Side-chain replacements in a nanobody designed against a fungal bromodomain

The target was a bromodomain-containing protein from the Leotiomyceta fungi, and the binder was a 121-residue nanobody.

Target sequence: MRMASVDDLMRSNLEWKNGVKPIDALTVPAIRASGWSPAMDELARQPRHGPNYNQLLHLLNDMQNHASAWPFLIPVNKDDVADYYDVIKEPMDLSTMEVKLEADQYATPEDFTRDAKLVFDNCRKYNNETTPYAKSANKLEKFMWAQIKAIPEWSHLEP

Starting nanobody: QVQLVESGGGLVQAGGSLRLSCAASGFTVSDYINWWYRQAPGKEREWVAAIMGEKDRTWYADSVKGRFTISRDNAKNTVYLQMNSLKPEDTAVYYCNVSRNPYPDSKGAYWGQGTQVTVSA

Co-folded model of the target and the binder:
């Protein structure tokens, strides 16, 4: 259990939570007077997240490492595929989902699968069904649901 | 001008190894997703491996996973494909590709000329 301490408050203040960076507070004596230590700074960098975080992170990492993930790893670049955002009104990709997961924006596994469906549905909307992109979406979606079904707490979720 | 030049292909016996290089000029490889594709005679071009980002996150086609390793040397602006435990089925022309998005045929994607890999029984 981590106890609230001057080091915890100092670490929170040194993190970029409210636009204040540690380098703007360059007074070493003030930092030491607060009781801050390097060990406490390392502990403050550990994520604190909701109850589904570890399972969702594991699922997301498995999806990102899947052989069929390559079309979905980053957002489509609008400068390179200009008409994409005219067709796709709710873009989504696995890197954006990772940012959202780290920001605790997936309160339920359903919130996660809703974004995942955007990834797959957008791909099939923009791309012909015979393309490698659409085929990859089908494979990765099947993989995701197989992984979810294997989790007893989530086995009630449906496509 | 933007250019990708593959090298390192050749003839090798089954079970052998080759290392392909993709040297880039006119742009910085780390700003892009870096891909290897291959095309066997009479078959469609297929994806083999990819590398992206500062952490060198990598992906592999199932047919090569565990045998091939993609890597990148940013100081030399070069992408590599280490191919181990080669099989006759790996015989193909290998292409490198760079793009800022997952669609290699899009504007801003670049292809190399290809290098032949032939694996004899």
């Amino acid at each position: 259990m981590r106890m609230a301490s001057v080091d915890d408050l100092m670490r929170s203040n040194l993190e970029w939570k409210n636009g204040v960076k540690p380098i703007d507070a360059l007074t070493v004596p003030a930092i030491r007077a607060s009781g801050w230590s390097p060990a406490m700074d390392e502990l403050a960098r550990q994520p604190r997240h909701g109850p589904n975080y570890n399972q969702l992170l594991h699922l997301l990492n498995d999806m990102q490492n899947h052989a069929s993930a390559w079309p979905f790893l980053i957002p489509v670049n609008k400068d390179d595929v200009a008409d994409y955002y005219d067709v796709i009104k709710e873009p989504m990709d696995l890197s954006t989902m990772e940012v959202k997961l780290e920001a605790d924006q997936y309160a339920t596994p359903e919130d996660f699968t809703r974004d995942a469906k955007l990834v797959f549905d957008n791909c099939r909307k923009y791309n012909n069904e015979t393309t490698p992109y659409a085929k990859s979406a089908n494979k990765l979606e099947k993989f995701m649901w197989a992984q979810i079904k294997a989790i007893p707490e989530w086995s009630h979720l449906e496509p | 001008q933007v250019q990708l030049v593959e090298s390192g292909g050749g003839l090798v016996q089954a079970g052998g190894s080759l290392r392909l290089s993709c040297a880039a000029s006119g742009f910085t490889v780390s700003d892009y997703i870096n891909w290897w594709y291959r095309q066997a005679p009479g078959k469609e071009r297929e994806w083999v491996a990819a590398i992206m980002g500062e952490k060198d996150r990598t992906w592999y086609a199932d047919s090569v996973k565990g045998r091939f390793t993609i890597s990148r040397d940013n100081a030399k602006n070069t992408v590599y494909l280490q191919m181990n435990s080669l099989k006759p089925e790996d015989t193909a022309v290998y292409y490198c590709n760079v793009s800022r998005n997952p669609y290699p045929d899009s504007k801003g994607a670049y292809w190399g000329q290809g290098t032949q890999v032939t694996v004899s029984a």

The site on the target combined a loop-rich stretch, roughly His66 to Val81, with nearby residues including Gln64, Ser95, Glu98, Tyr126 and Tyr133. Numbering runs sequentially along each chain, with no antibody scheme. All structures and outcomes here came from computer prediction, and none was measured in an assay. Each round altered the best nanobody so far, called the parent.

1. The first round changed isoleucine 33 to leucine in CDR1 and tyrosine 103 to isoleucine in CDR3. The starting nanobody could not be placed reliably on the target, so neither residue had known partners. Engineered into the parent, the pair loosened predicted binding. The variant's position was also uncertain, and neither replacement could be singled out.

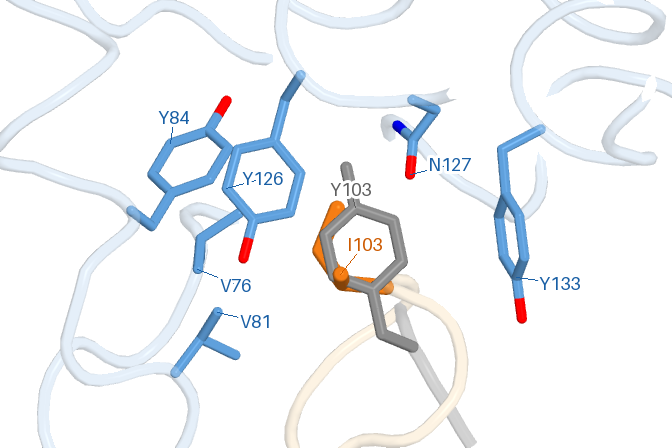
Tyrosine 103 to isoleucine, with the old side chain gray, the new one orange, and target residues including Tyr126, Asn127 and Tyr133 blue. These views use one predicted model apiece and draw its polar contacts as dashes; the description keeps to bonds found in a majority of the models.

2. Next came isoleucine 33 to arginine, again with no established contacts. Predicted binding by this variant trailed that of the parent. A long, charged side chain may have suited the spot poorly, but there was no dependable pose to check.

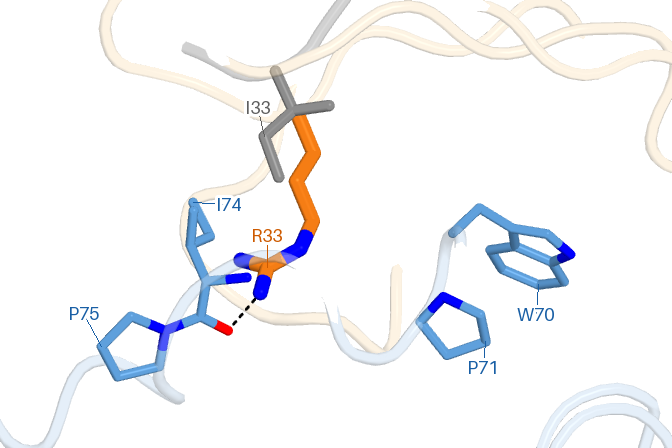
Isoleucine 33 to arginine, with target Trp70, Pro71, Ile74 and Pro75.

3. This round changed proline 102 to tyrosine and proline 104 to valine, both in CDR3 and without known partners. Judged against the parent, the variant's modelled hold was looser. Its placement stayed unresolved, though removing two prolines might have made the loop too flexible.

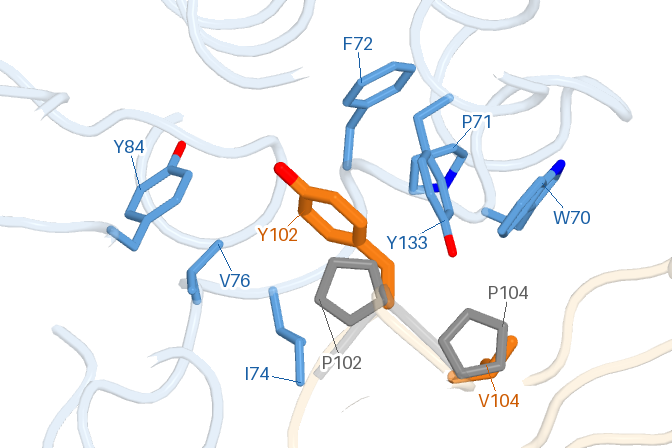
Proline 102 to tyrosine and proline 104 to valine, with target Trp70, Pro71, Val76 and Tyr133.

4. Lysine 55 to arginine altered a CDR2 residue with no assignable contacts. Once it was made, the predicted interaction stayed about as in the parent. The positive charge was conserved and no clear pose emerged, so the starting sequence remained the parent.

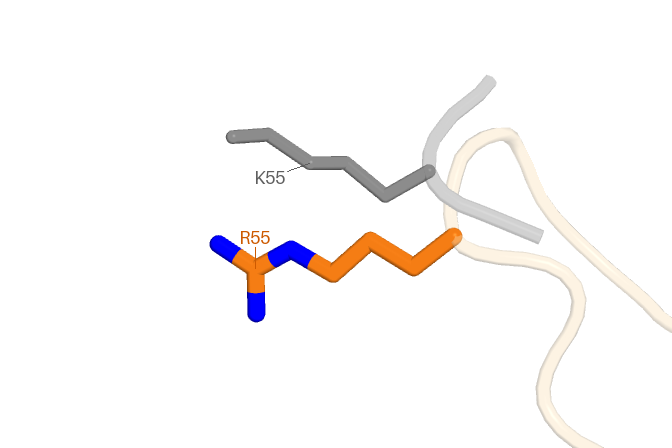
Lysine 55 to arginine, with no target residue near enough to draw.

5. Glutamate 54 to aspartate in CDR2 was paired with asparagine 101 to aspartate in CDR3, neither having known partners. The mutant was expected to bind far more avidly than the parent, and both replacements were carried forward. A credible pose appeared, with Asp101 against target Val76 and Asn77, though close to the like charge of target Asp80. Asp54 made no consistent contact. A change in loop shape was possible, but the credit could not be divided.

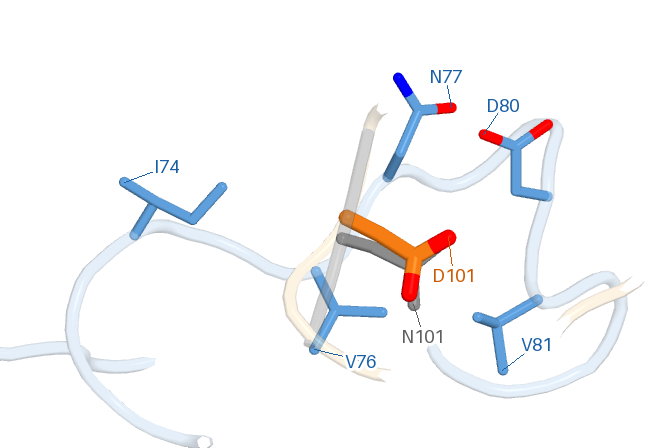
Asparagine 101 to aspartate, with target Val76, Asn77 and Asp80.

6. Isoleucine 33 to threonine replaced a side chain resting on target Ile74. Relative to the parent, predicted affinity was raised, and the replacement was kept. Thr33 still met Ile74, now joined by binder Trp35 and Trp59. Binder Arg57 gained a hydrogen bond to target Gln64, while Tyr103 lost its packing on target Asn127. The smaller branched residue perhaps let its neighbors settle closer.

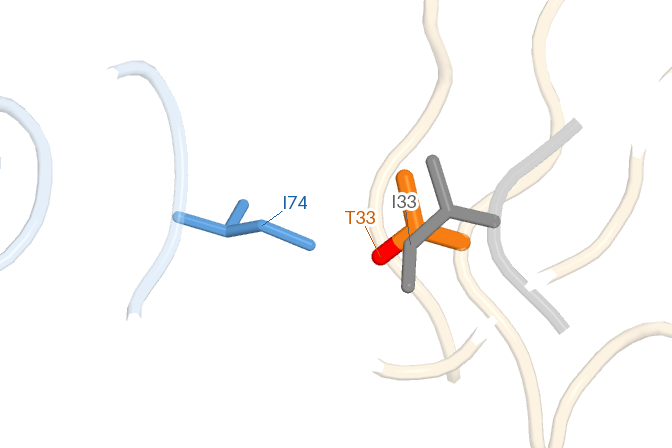
Isoleucine 33 to threonine, with target Ile74.

7. Lysine 55 to arginine was tried on this new parent, where the lysine had no stable target contact. The replacement greatly loosened predicted binding. Arginine found no partner either. Binder Tyr103 regained target Asn127, but binder Trp47, Trp59 and Asp62 lost contacts with target Leu73, Ile74 and Asn65, respectively. Nothing at position 55 explained the shift, and the contrast with round 4 showed that a replacement's effect can depend on its background.

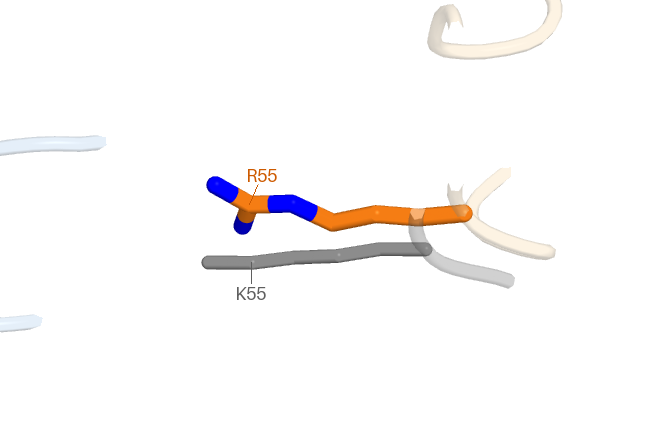
Lysine 55 to arginine, with no target residue within drawing range.

8. Arginine 100 to phenylalanine changed a CDR3 residue that lay against target Asn77 and formed a salt bridge with Asp80. Computed binding fell far behind the parent's. The variant had no reliable pose, plausibly because a nonpolar ring could not complement this polar, acidic patch.

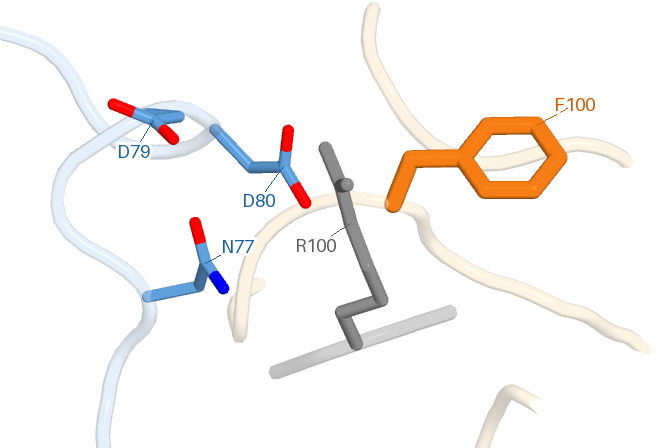
Arginine 100 to phenylalanine, laid onto the parent's pose, with target Asn77, Asp79 and Asp80.

9. Aspartate 101 to serine replaced the residue touching target Val76 and Asn77, near Asp80. The variant's predicted hold was firmer, and it became the parent. Ser101 hydrogen-bonded to the backbone of Asn77, and binder Trp59 picked up target Ser95. The gain probably came from trading charge repulsion for a small, neutral hydrogen-bonding group.

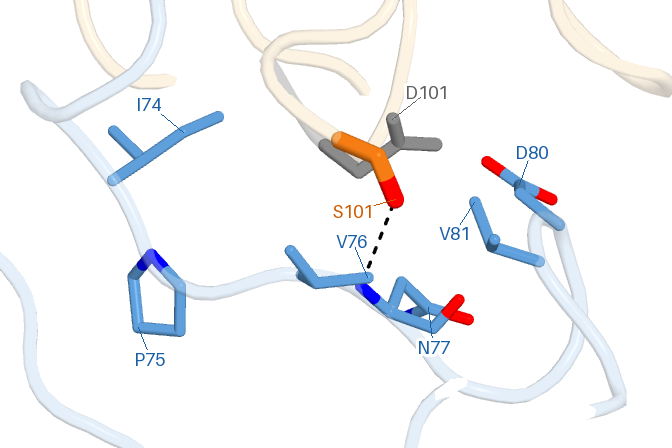
Aspartate 101 to serine, with target Val76, Asn77 and Asp80.

10. Tryptophan 35 to histidine in CDR1 accompanied proline 102 to tyrosine. The tryptophan had packed against target Trp70, Leu73 and Ile74, and the proline against Pro71, Ile74 and Val76. With both made, the modelled interaction was severely undermined. No trustworthy pose remained. Either a smaller, more polar ring at 35 or a bulky one at 102 could have spoiled the hydrophobic fit.

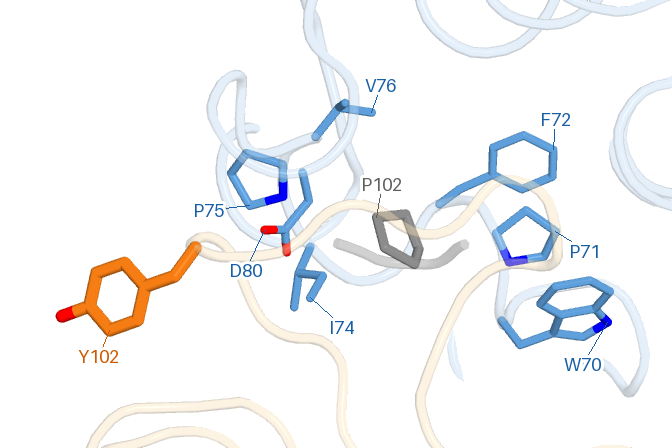
Proline 102 to tyrosine, overlaid on the parent's pose, with target Pro71, Ile74 and Val76.

11. Tryptophan 59 to glutamate changed a CDR2 residue spanning target Gln64, Leu73, Ile74 and Ser95. This mutant was expected to bind far less avidly than the parent. It could not be positioned with confidence, likely because a broad ring had given way to a charge beside hydrophobic residues and near target Glu98.

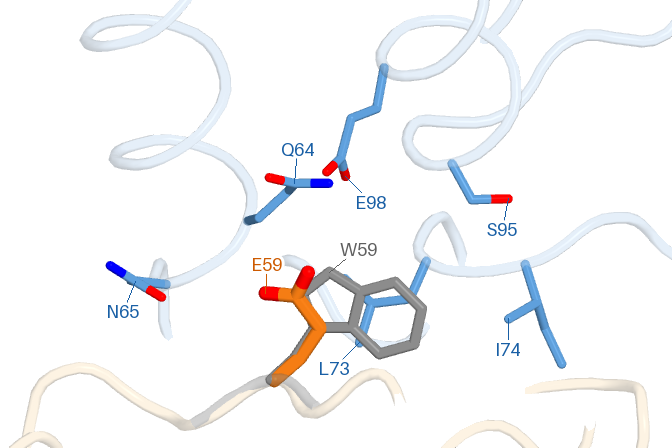
Tryptophan 59 to glutamate, set on the parent's pose, with target Gln64, Leu73, Ile74, Ser95 and Glu98.

12. Tyrosine 103 to phenylalanine removed a hydroxyl. In this parent, the tyrosine packed against target Tyr126, Asn127 and Tyr133 and hydrogen-bonded to Asn127. Predicted affinity was sharply lowered. Phe103 kept Tyr133 but otherwise met target Val76, Val81 and Tyr84. Binder Pro104 and Lys107 gained contacts, while Trp35 lost target Leu73 and Trp59 lost Gln64 and Ser95. The hydroxyl seemed to hold the ring in a position that suited the wider interface.

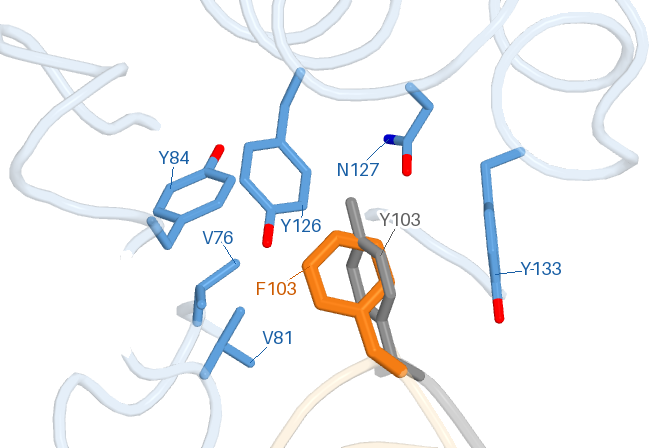
Tyrosine 103 to phenylalanine, with target Val76, Val81, Tyr84, Tyr126, Asn127 and Tyr133.

13. Threonine 33 to serine took a methyl group from the residue touching target Ile74. Built into the parent, it loosened predicted binding drastically. The pose became uncertain. Since threonine had also outperformed isoleucine, the position appeared to need some nonpolar bulk, but only a little.

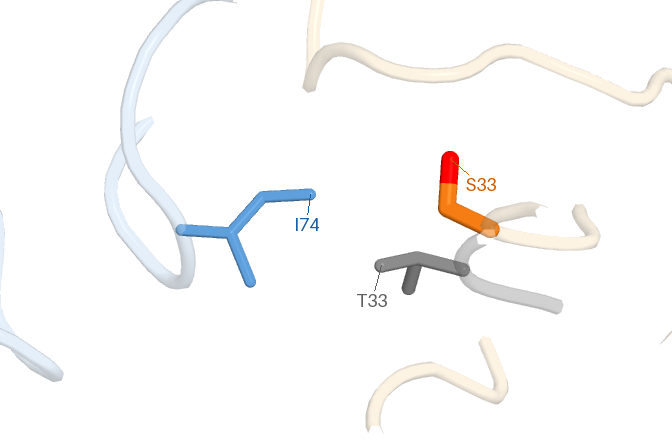
Threonine 33 to serine, with target Ile74.

14. Tryptophan 59 to methionine revisited the ring covering target Gln64, Leu73, Ile74 and Ser95. Modelled binding trailed the parent's by a wide margin. Met59 reached only Leu73, and binder Lys65 lost target Asn65. Taken with the glutamate result, this suggested that the ring's breadth mattered as well as its hydrophobicity.

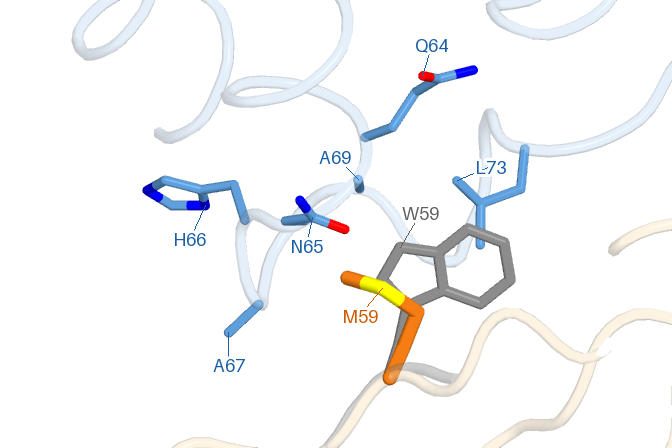
Tryptophan 59 to methionine, with the parent laid onto the variant's pose and target Gln64, Asn65 and Leu73 drawn.

15. Proline 102 to threonine altered the residue nestled against target Pro71, Ile74 and Val76. The computed hold was much looser than the parent's, and no convincing pose was found. Proline probably supplied both nonpolar packing and a constrained backbone, consistent with the earlier losses in variants carrying tyrosine here.

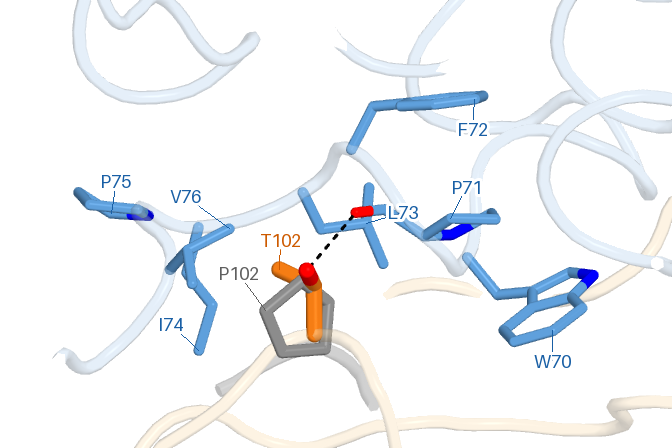
Proline 102 to threonine, with target Pro71, Ile74 and Val76.

16. Glycine 108 to lysine added a side chain in CDR3, where the glycine only grazed target Asp80. Once it was made, the predicted interaction was badly undermined. The placement became unreliable despite the opposite charges. The glycine's slight contact did not explain this, though the loop may have needed its small size or backbone freedom.

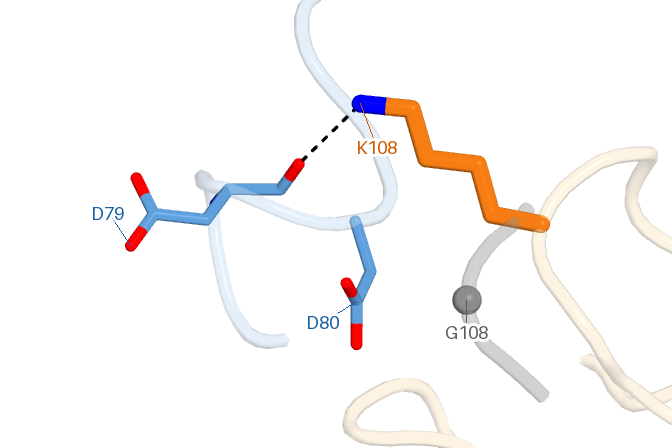
Glycine 108 to lysine, with target Asp79 and Asp80.

17. Tryptophan 35 to isoleucine replaced the ring lying on target Trp70, Leu73 and Ile74. The mutant was expected to bind much less avidly than the parent. It had no dependable pose, suggesting that a compact aliphatic group could not cover the same surface.

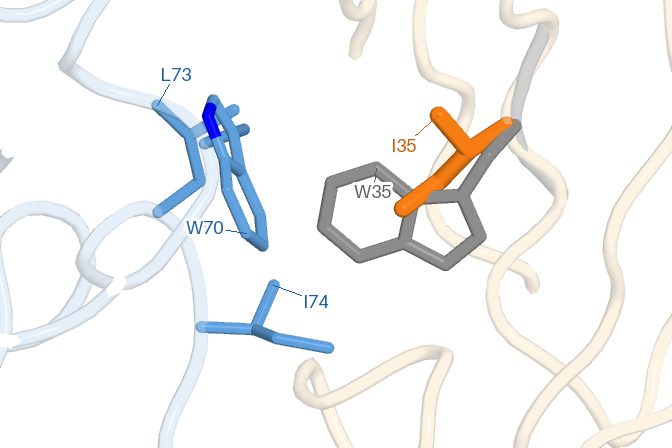
Tryptophan 35 to isoleucine, superposed on the parent's pose, with target Trp70, Leu73 and Ile74.

The best design was the one from round 9, carrying Thr33, Asp54 and Ser101. Its interface was confidently modelled, and its predicted binding far surpassed that of the starting nanobody.

Final nanobody: QVQLVESGGGLVQAGGSLRLSCAASGFTVSDYTNWWYRQAPGKEREWVAAIMGDKDRTWYADSVKGRFTISRDNAKNTVYLQMNSLKPEDTAVYYCNVSRSPYPDSKGAYWGQGTQVTVSA

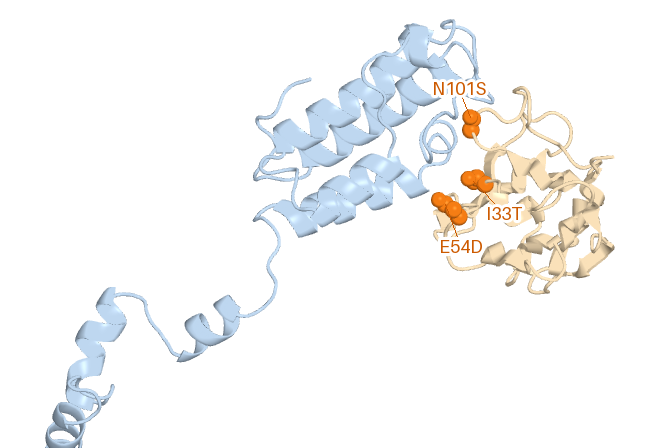
The final complex, with the target pale blue, the binder pale orange and side chains differing from the start as orange spheres.

Overall, the predictions favored broad hydrophobic coverage of target Trp70, Pro71, Leu73, Ile74 and Val76. The binder supplied it with tryptophans at 35 and 59, a compact threonine at 33 and proline at 102, supported by Trp47 and Pro104. Around that core, they favored arginine at 100 near target Asp80, a small neutral hydrogen-bonding residue at 101 for the Asn77 backbone, and tyrosine at 103 for Asn127. Binder Arg57 also paired with target Gln64 and Glu98, though it was never varied.

The predictions argued against shrinking the tryptophans at 35 and 59, removing the methyl at 33 or the hydroxyl at 103, replacing Pro102, and leaving an acidic side chain beside target Asp80. They also favored keeping Lys55 and Gly108, even though these made little or no contact with the target.